# Tuning a minibinder against a Thermoprotei histone

The target is a histone from Thermoprotei.

Target sequence: MPRKSRTENLSEIPLAPIDRILHKSGAERVSDEAVRRLRDILERIAEEISKRAVDAAKHARRKTIKREDIDFAIREFEHLFPKS

Starting binder: SSDDDDDEAIIRLIRAAWAAAEEFVEEVIENARKNGLEVDEETKEAIAEAAFDLVRAVIEEIKEILENSDDG

A model of the two together, with the target as the first chain:
Amino acid sequence: MPRKSRTENLSEIPLAPIDRILHKSGAERVSDEAVRRLRDILERIAEEISKRAVDAAKHARRKTIKREDIDFAIREFEHLFPKS
Amino acid sequence: SSDDDDDEAIIRLIRAAWAAAEEFVEEVIENARKNGLEVDEETKEAIAEAAFDLVRAVIEEIKEILENSDDG
């Protein structure tokens, strides 16, 4: 299954944009606590988004979660996502 | 210490954020299956894109909190 390069490229997502953000912020000392807090925040948001995506698909009476369900689930976190 | 230590800490944060993004994708797929739903391949890609956008947004929030801790 090595044909699907995009999905396998989760590890190939460029770190440079994130690295530039951290360096510009002056986050030269990132403690283990900050890393854990980041993971905790992301896990909590992931749980909420997954629940909303399932609800959206069920309201549409579909058996498949579609991109629109993900887009809908993210709308309450829109201030955390790029607007474009 | 050296620049290597600083780079290692930043890389660890990025890797932790990336691991959380992978967990996001798996959470959606697993929750869907528990509810009798499937996630097609195109939608898995959309979930991954959303997860990485979320990671970036959370990092920006953390960055802003750190900047505002100054007494300025």

All structures and outcomes here are computational predictions of the binding interface, not measurements.

## Mutant 1: A9V+L37A+V39L

In the binder's loop, L37 rests against target V54, K63 and I65, and V39 against I65. A9, in helix 1, grazes target V30.

The combination is expected to hurt, and no reliable pose emerges. Shortening L37 probably removes useful hydrophobic contact.

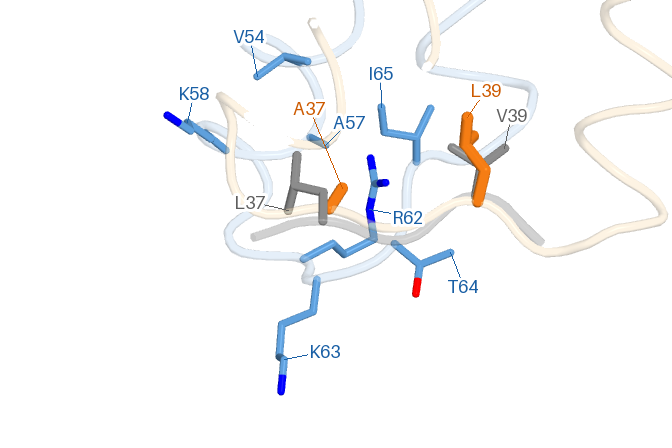
L37A+V39L on the parent's pose near target V54, K63 and I65, with old side chains gray, new ones orange and target residues blue. Throughout, dashed lines are the polar contacts of just the one model drawn; only those that persist from model to model count as bonds in the text.

## Mutant 2: A9L+T43Y+I62W+K63W

Besides A9, this changes helix 2, where T43 hydrogen-bonds to the backbone of target I65 and R67. Binder I62 contacts target L38, and binder K63 meets target I21 and S25.

This mutant is predicted to bind worse, and its placement is uncertain. Three large aromatics may be too much bulk.

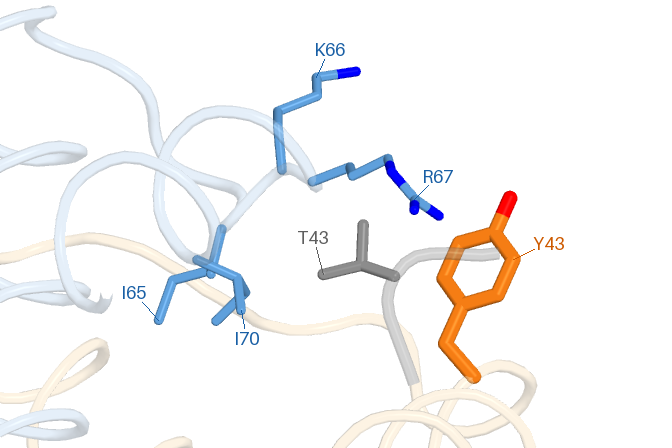
T43Y on the parent's pose, beside target I65, K66, R67 and I70.

## Mutant 3: I14V+E27N+A32E+E38I

In helix 1, I14 touches target L15, I18, D19 and L22, E27 lies by target A46 and E47, and A32 meets target I65. Loop residue E38 makes backbone hydrogen bonds with target K63 and I65.

The set is predicted to be damaging, leaving no dependable pose. A charge beside target I65 is one possible cause.

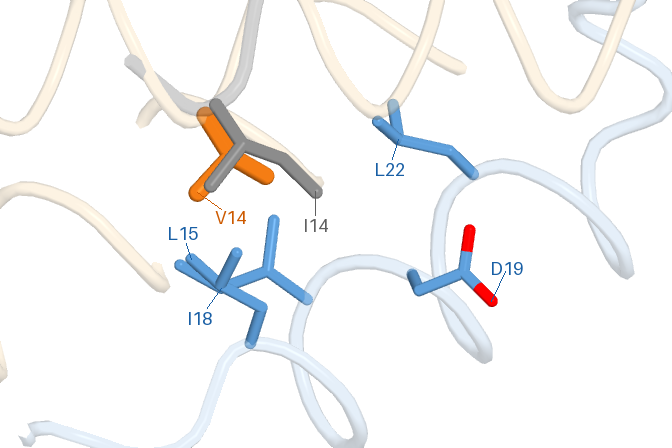
I14V on the parent's pose, near target L15, I18, D19 and L22.

## Mutant 4: E38D+V39A+A46L+F52M

E38 and V39 hold the binder's loop against target I65. In helix 2, A46 touches target R67, while F52 has no steady partner.

Worse binding is predicted, without a convincing pose. Aspartate can still make backbone bonds, but alanine at 39 may cover target I65 poorly.

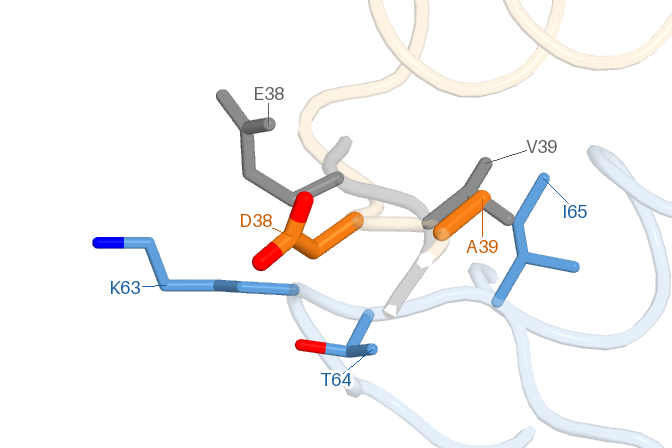
E38D+V39A on the parent's pose, beside target K63, T64 and I65.

## Mutant 5: L13I+T43I+I47V

Helix 1's L13 sits among target L22, V30, V35 and L38. T43 bonds to the target backbone, and nearby I47 contacts target I70.

These replacements are expected to hurt, and the pose is unresolved. Losing threonine's hydroxyl may matter, since isoleucine's side chain cannot hydrogen-bond.

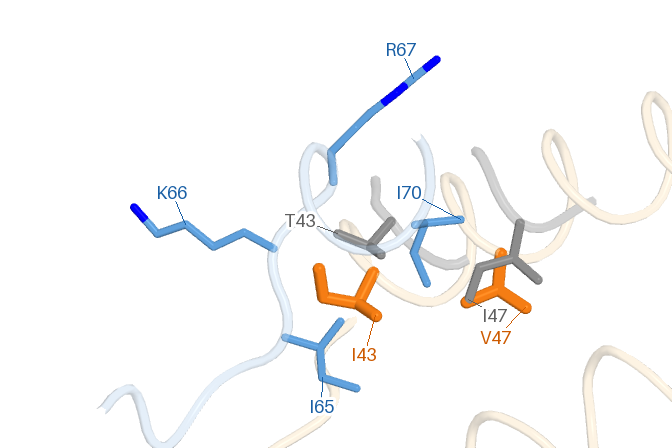
T43I+I47V near target I65, K66, R67 and I70.

## Mutant 6: D5E+I10Q+V28I+D53K

In helix 1, D5 has no steady contact, I10 grazes target D19, L22 and A27, and V28 touches target S50. Helix 2's D53 leans on target F81.

The mutant is predicted to bind better and becomes the parent sequence. I28 adds target I49, so its extra carbon plausibly improves packing. E5 and Q10 lack steady partners, and K53 only brushes target F81.

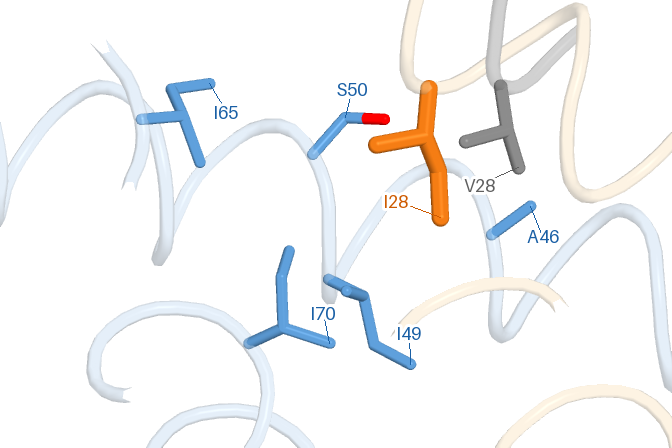
V28I near target A46, I49 and S50.

## Mutant 7: F24M+L37M+V55A+A57G

Helix 1's F24 contacts target I45, A46 and I49, and the loop's L37 meets target V54, A57, K63 and I65. In helix 2, V55 touches target L42, and A57 skims target L80 and F81.

The set is predicted to be highly advantageous, and all four enter the parent sequence. The pose shifts: M24 lies on target L42 and A46, M37 adds target K58, and T43 reaches target I70. Flexible methionines and smaller helix 2 residues may together allow a closer fit.

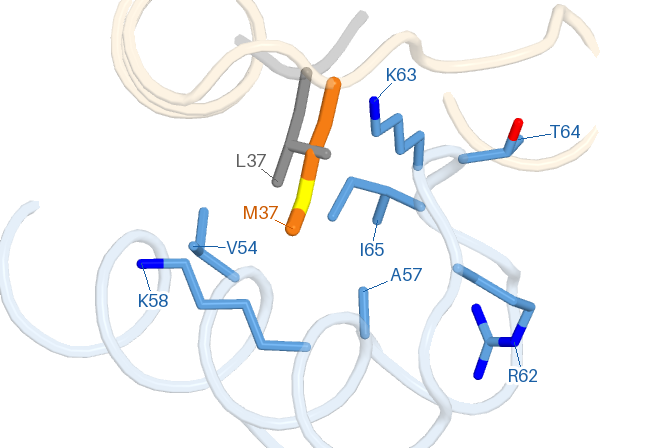
L37M among target V54, A57, K58, K63 and I65.

## Mutant 8: M24F+N31E+K53S+G57A

Two replacements are reversions: M24 currently touches target L42 and A46, and G57 skims target L80 to P82. Helix 1's N31 meets target S50, and K53 meets target F81.

Predicted binding is much worse. F24 regains target I45, but the pose moves, separating binder A16, I28 and R56 from target V35, I49 and P82, respectively. Restored bulk may spoil the fit.

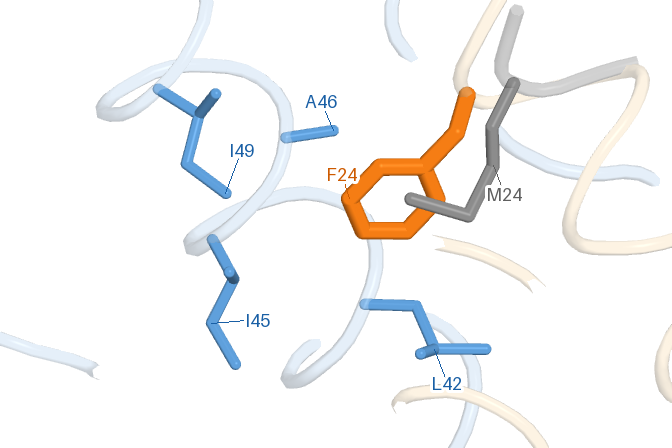
M24F near target L42, I45 and A46, with the old binder overlaid on the new pose.

## Mutant 9: A32F+E49K+I59V+E61D

A32 grazes target V54 and I65. In helix 2, E49 forms a salt bridge with target R67, I59 brushes target L38, and E61 has no steady partner.

The changes are predicted to be tolerated, with no real gain, so the parent sequence stays. F32 spreads over target S50, A53, V54, I65 and I70, while K49 loses the salt bridge. These effects may cancel.

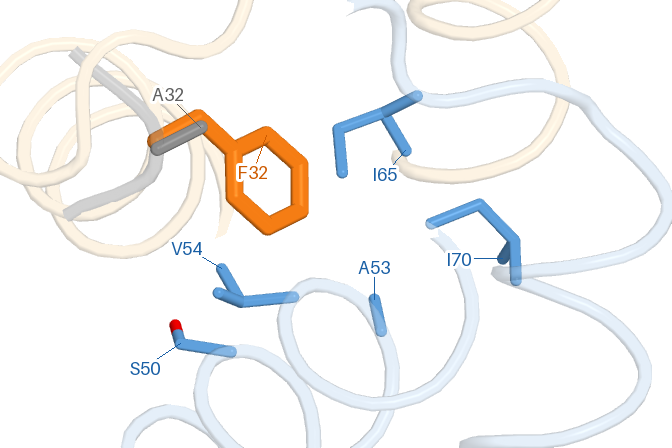
A32F among target S50, A53, V54, I65 and I70.

## Mutant 10: M24Y+T43Y+K53M+I59L

M24 covers target L42 and A46, and T43 bonds to the backbone of target I65 and R67. K53 touches target F81, and I59 grazes target L38.

This is expected to hurt badly, and no trustworthy pose remains. Tyrosine could crowd either site, echoing mutants 2 and 8.

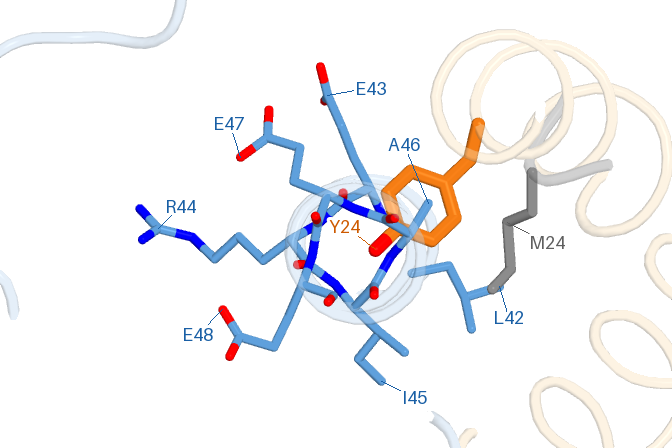
M24Y on the parent's pose, near target L42, I45 and A46.

## Mutant 11: A32R+R56A+E60R

A32 sits near target V54 and I65. Helix 2's R56 and E60 both contact target P82, and E60 also bonds to the backbone of target K83.

The trio is predicted to be very damaging, with no settled pose. Position 32 again puts charge on a hydrophobic patch, though lost contacts with the target's tail could also explain it.

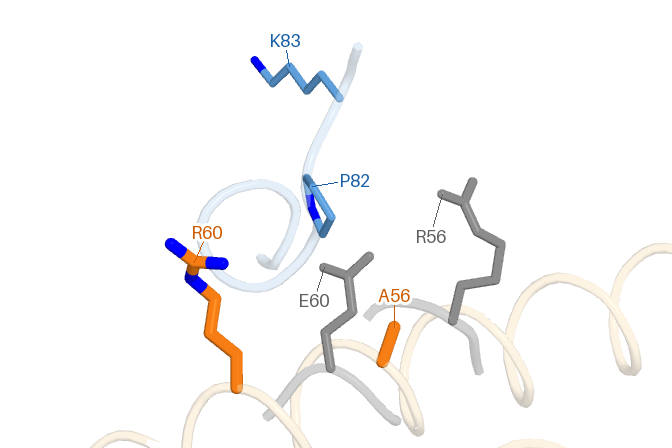
R56A+E60R beside target P82 and K83.

## Mutant 12: A9M+R12I+D40N+A46M

Helix 1's R12 hydrogen-bonds to target S31 and forms a salt bridge with target D32. A9 grazes target S31, the loop's D40 skims target T64 to K66, and A46 touches target R67.

The mutant is predicted to bind far worse. In a shifted pose, I12 meets target I21, and M46 adds target I70 and D71, but T43 and E49 lose their bonds to target R67. The added packing apparently cannot replace these polar anchors.

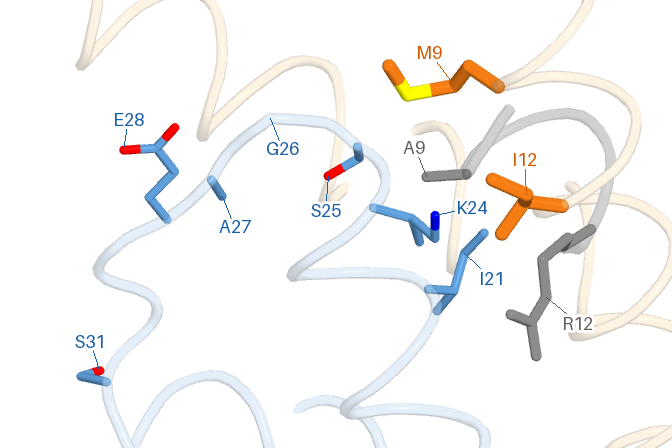
A9M+R12I near target I21, K24 and S31.

## Mutant 13: E23P+A32Q+L54I+I65F

Helix 1's E23 forms a salt bridge with target R39, and A32 grazes target V54 and I65. In helix 2, L54 contacts target F77, L80 and F81, and binder I65 meets target L15.

The set is expected to hurt. The pose shifts, Q32 bonds to the backbone of target S50, I54 trades target L80 for I45, and F65 finds no steady partner. Proline removes the salt bridge and probably distorts helix 1.

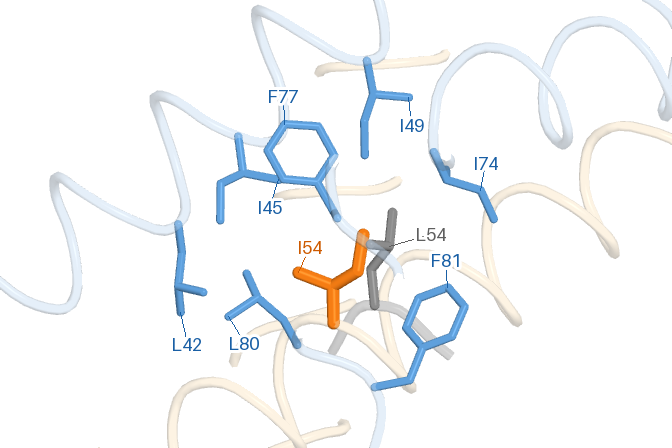
L54I among target I45, F77, L80 and F81.

## Mutant 14: A17V+A19S+M24Y+V58P

In helix 1, A17 touches target L38, A19 grazes target R39, and M24 covers target L42 and A46. Helix 2's V58 contacts target L38 and I41.

Much worse binding is predicted, with no credible pose. Tyrosine at 24 is again suspect, as is a helix-breaking proline.

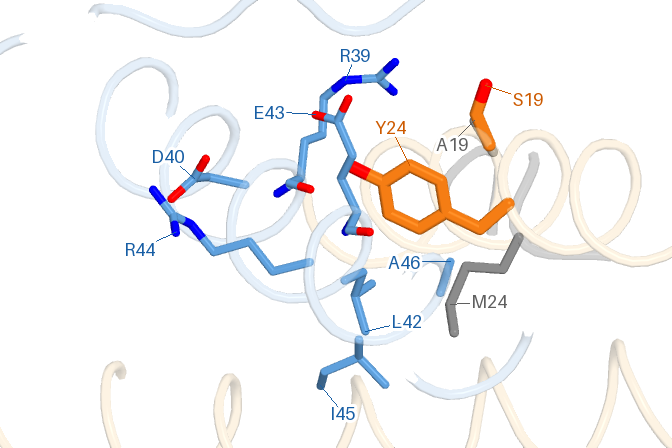
A19S+M24Y on the parent's pose, near target R39, L42 and A46.

## Mutant 15: A17G+A20G+A32L

Along helix 1, A17 touches target L38, A20 touches target L42, and A32 grazes target V54 and I65.

The trio is predicted to be advantageous and joins the parent sequence. L32 settles on target S50 and I65, and N31 gains a hydrogen bond to target S50. Leucine plausibly fills spare room, while the glycines, now making only faint contact, may ease the helix's approach.

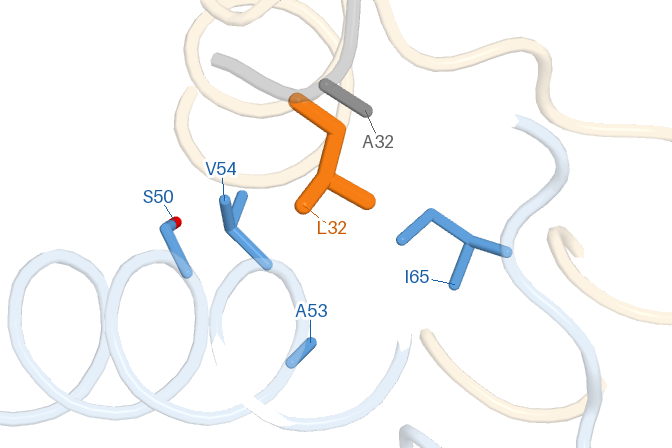
A32L beside target S50, A53, V54 and I65.

## Mutant 16: E5D+A21F+I59M+I62Y

Helix 1's E5 and A21 graze target A27 and L42, respectively. Helix 2's I59 and I62 both contact target L38.

This mutant is predicted to bind worse and is dropped. The pose moves, Y62 turns to target A34 and R37, and M59 only brushes target L38. R12 and N31 lose their hydrogen bonds to target serines. Weaker packing around target L38 may be responsible.

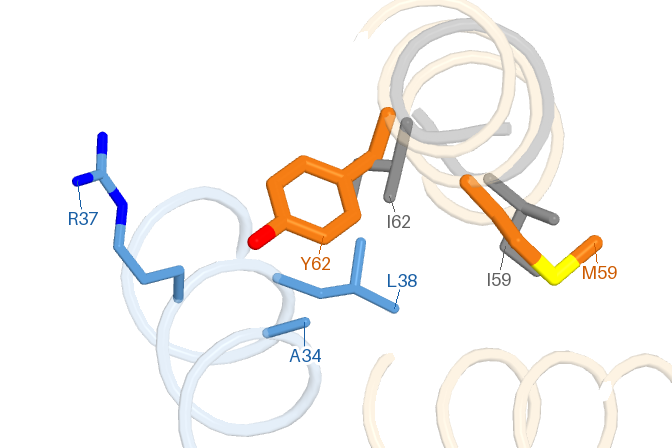
I59M+I62Y near target A34, R37 and L38, with the old binder overlaid on the new pose.

## What this histone wants from a binder

The best design is mutant 15, which also carries the replacements of mutants 6 and 7. It has a confidently modelled interface and is predicted to bind far better than the start.

Final binder: SSDDEDDEAQIRLIRAGWAGAEEMVEEIIENLRKNGMEVDEETKEAIAEAAFKLARGVIEEIKEILENSDDG

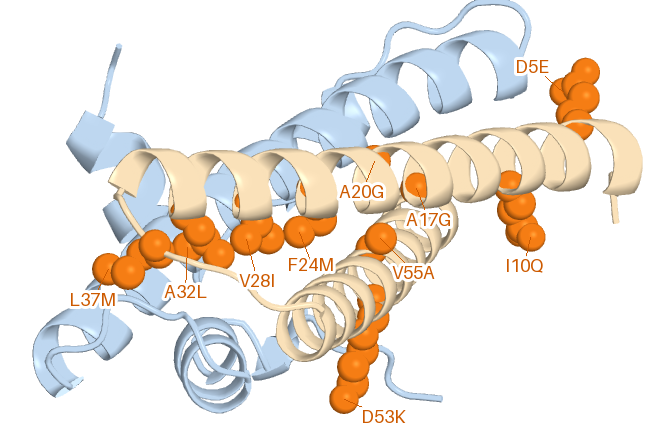
The final complex, with the target pale blue, the binder pale orange and side chains that differ from the start as orange spheres.

Replacements always came in groups, so single-position preferences are inferences. The predictions favor aliphatic side chains along the target's long helix: binder L13, V58, I59 and I62 around target L38, M24 on target L42 to A46, and I28 on target I49. Binder L32, M37 and V39 cover target I65, and L54 meets target F77 and F81. Small residues appear to suit binder positions 17, 20, 55 and 57.

They also favor keeping the polar anchors: binder R12 with target S31, E23 with target R39, N31 with target S50, and E49 with target R67, plus the bonds from binder E38 and T43 to the target's loop backbone.

The predictions argue against aromatics at binder positions 24, 43 and 62, charge at 32, and proline within either helix.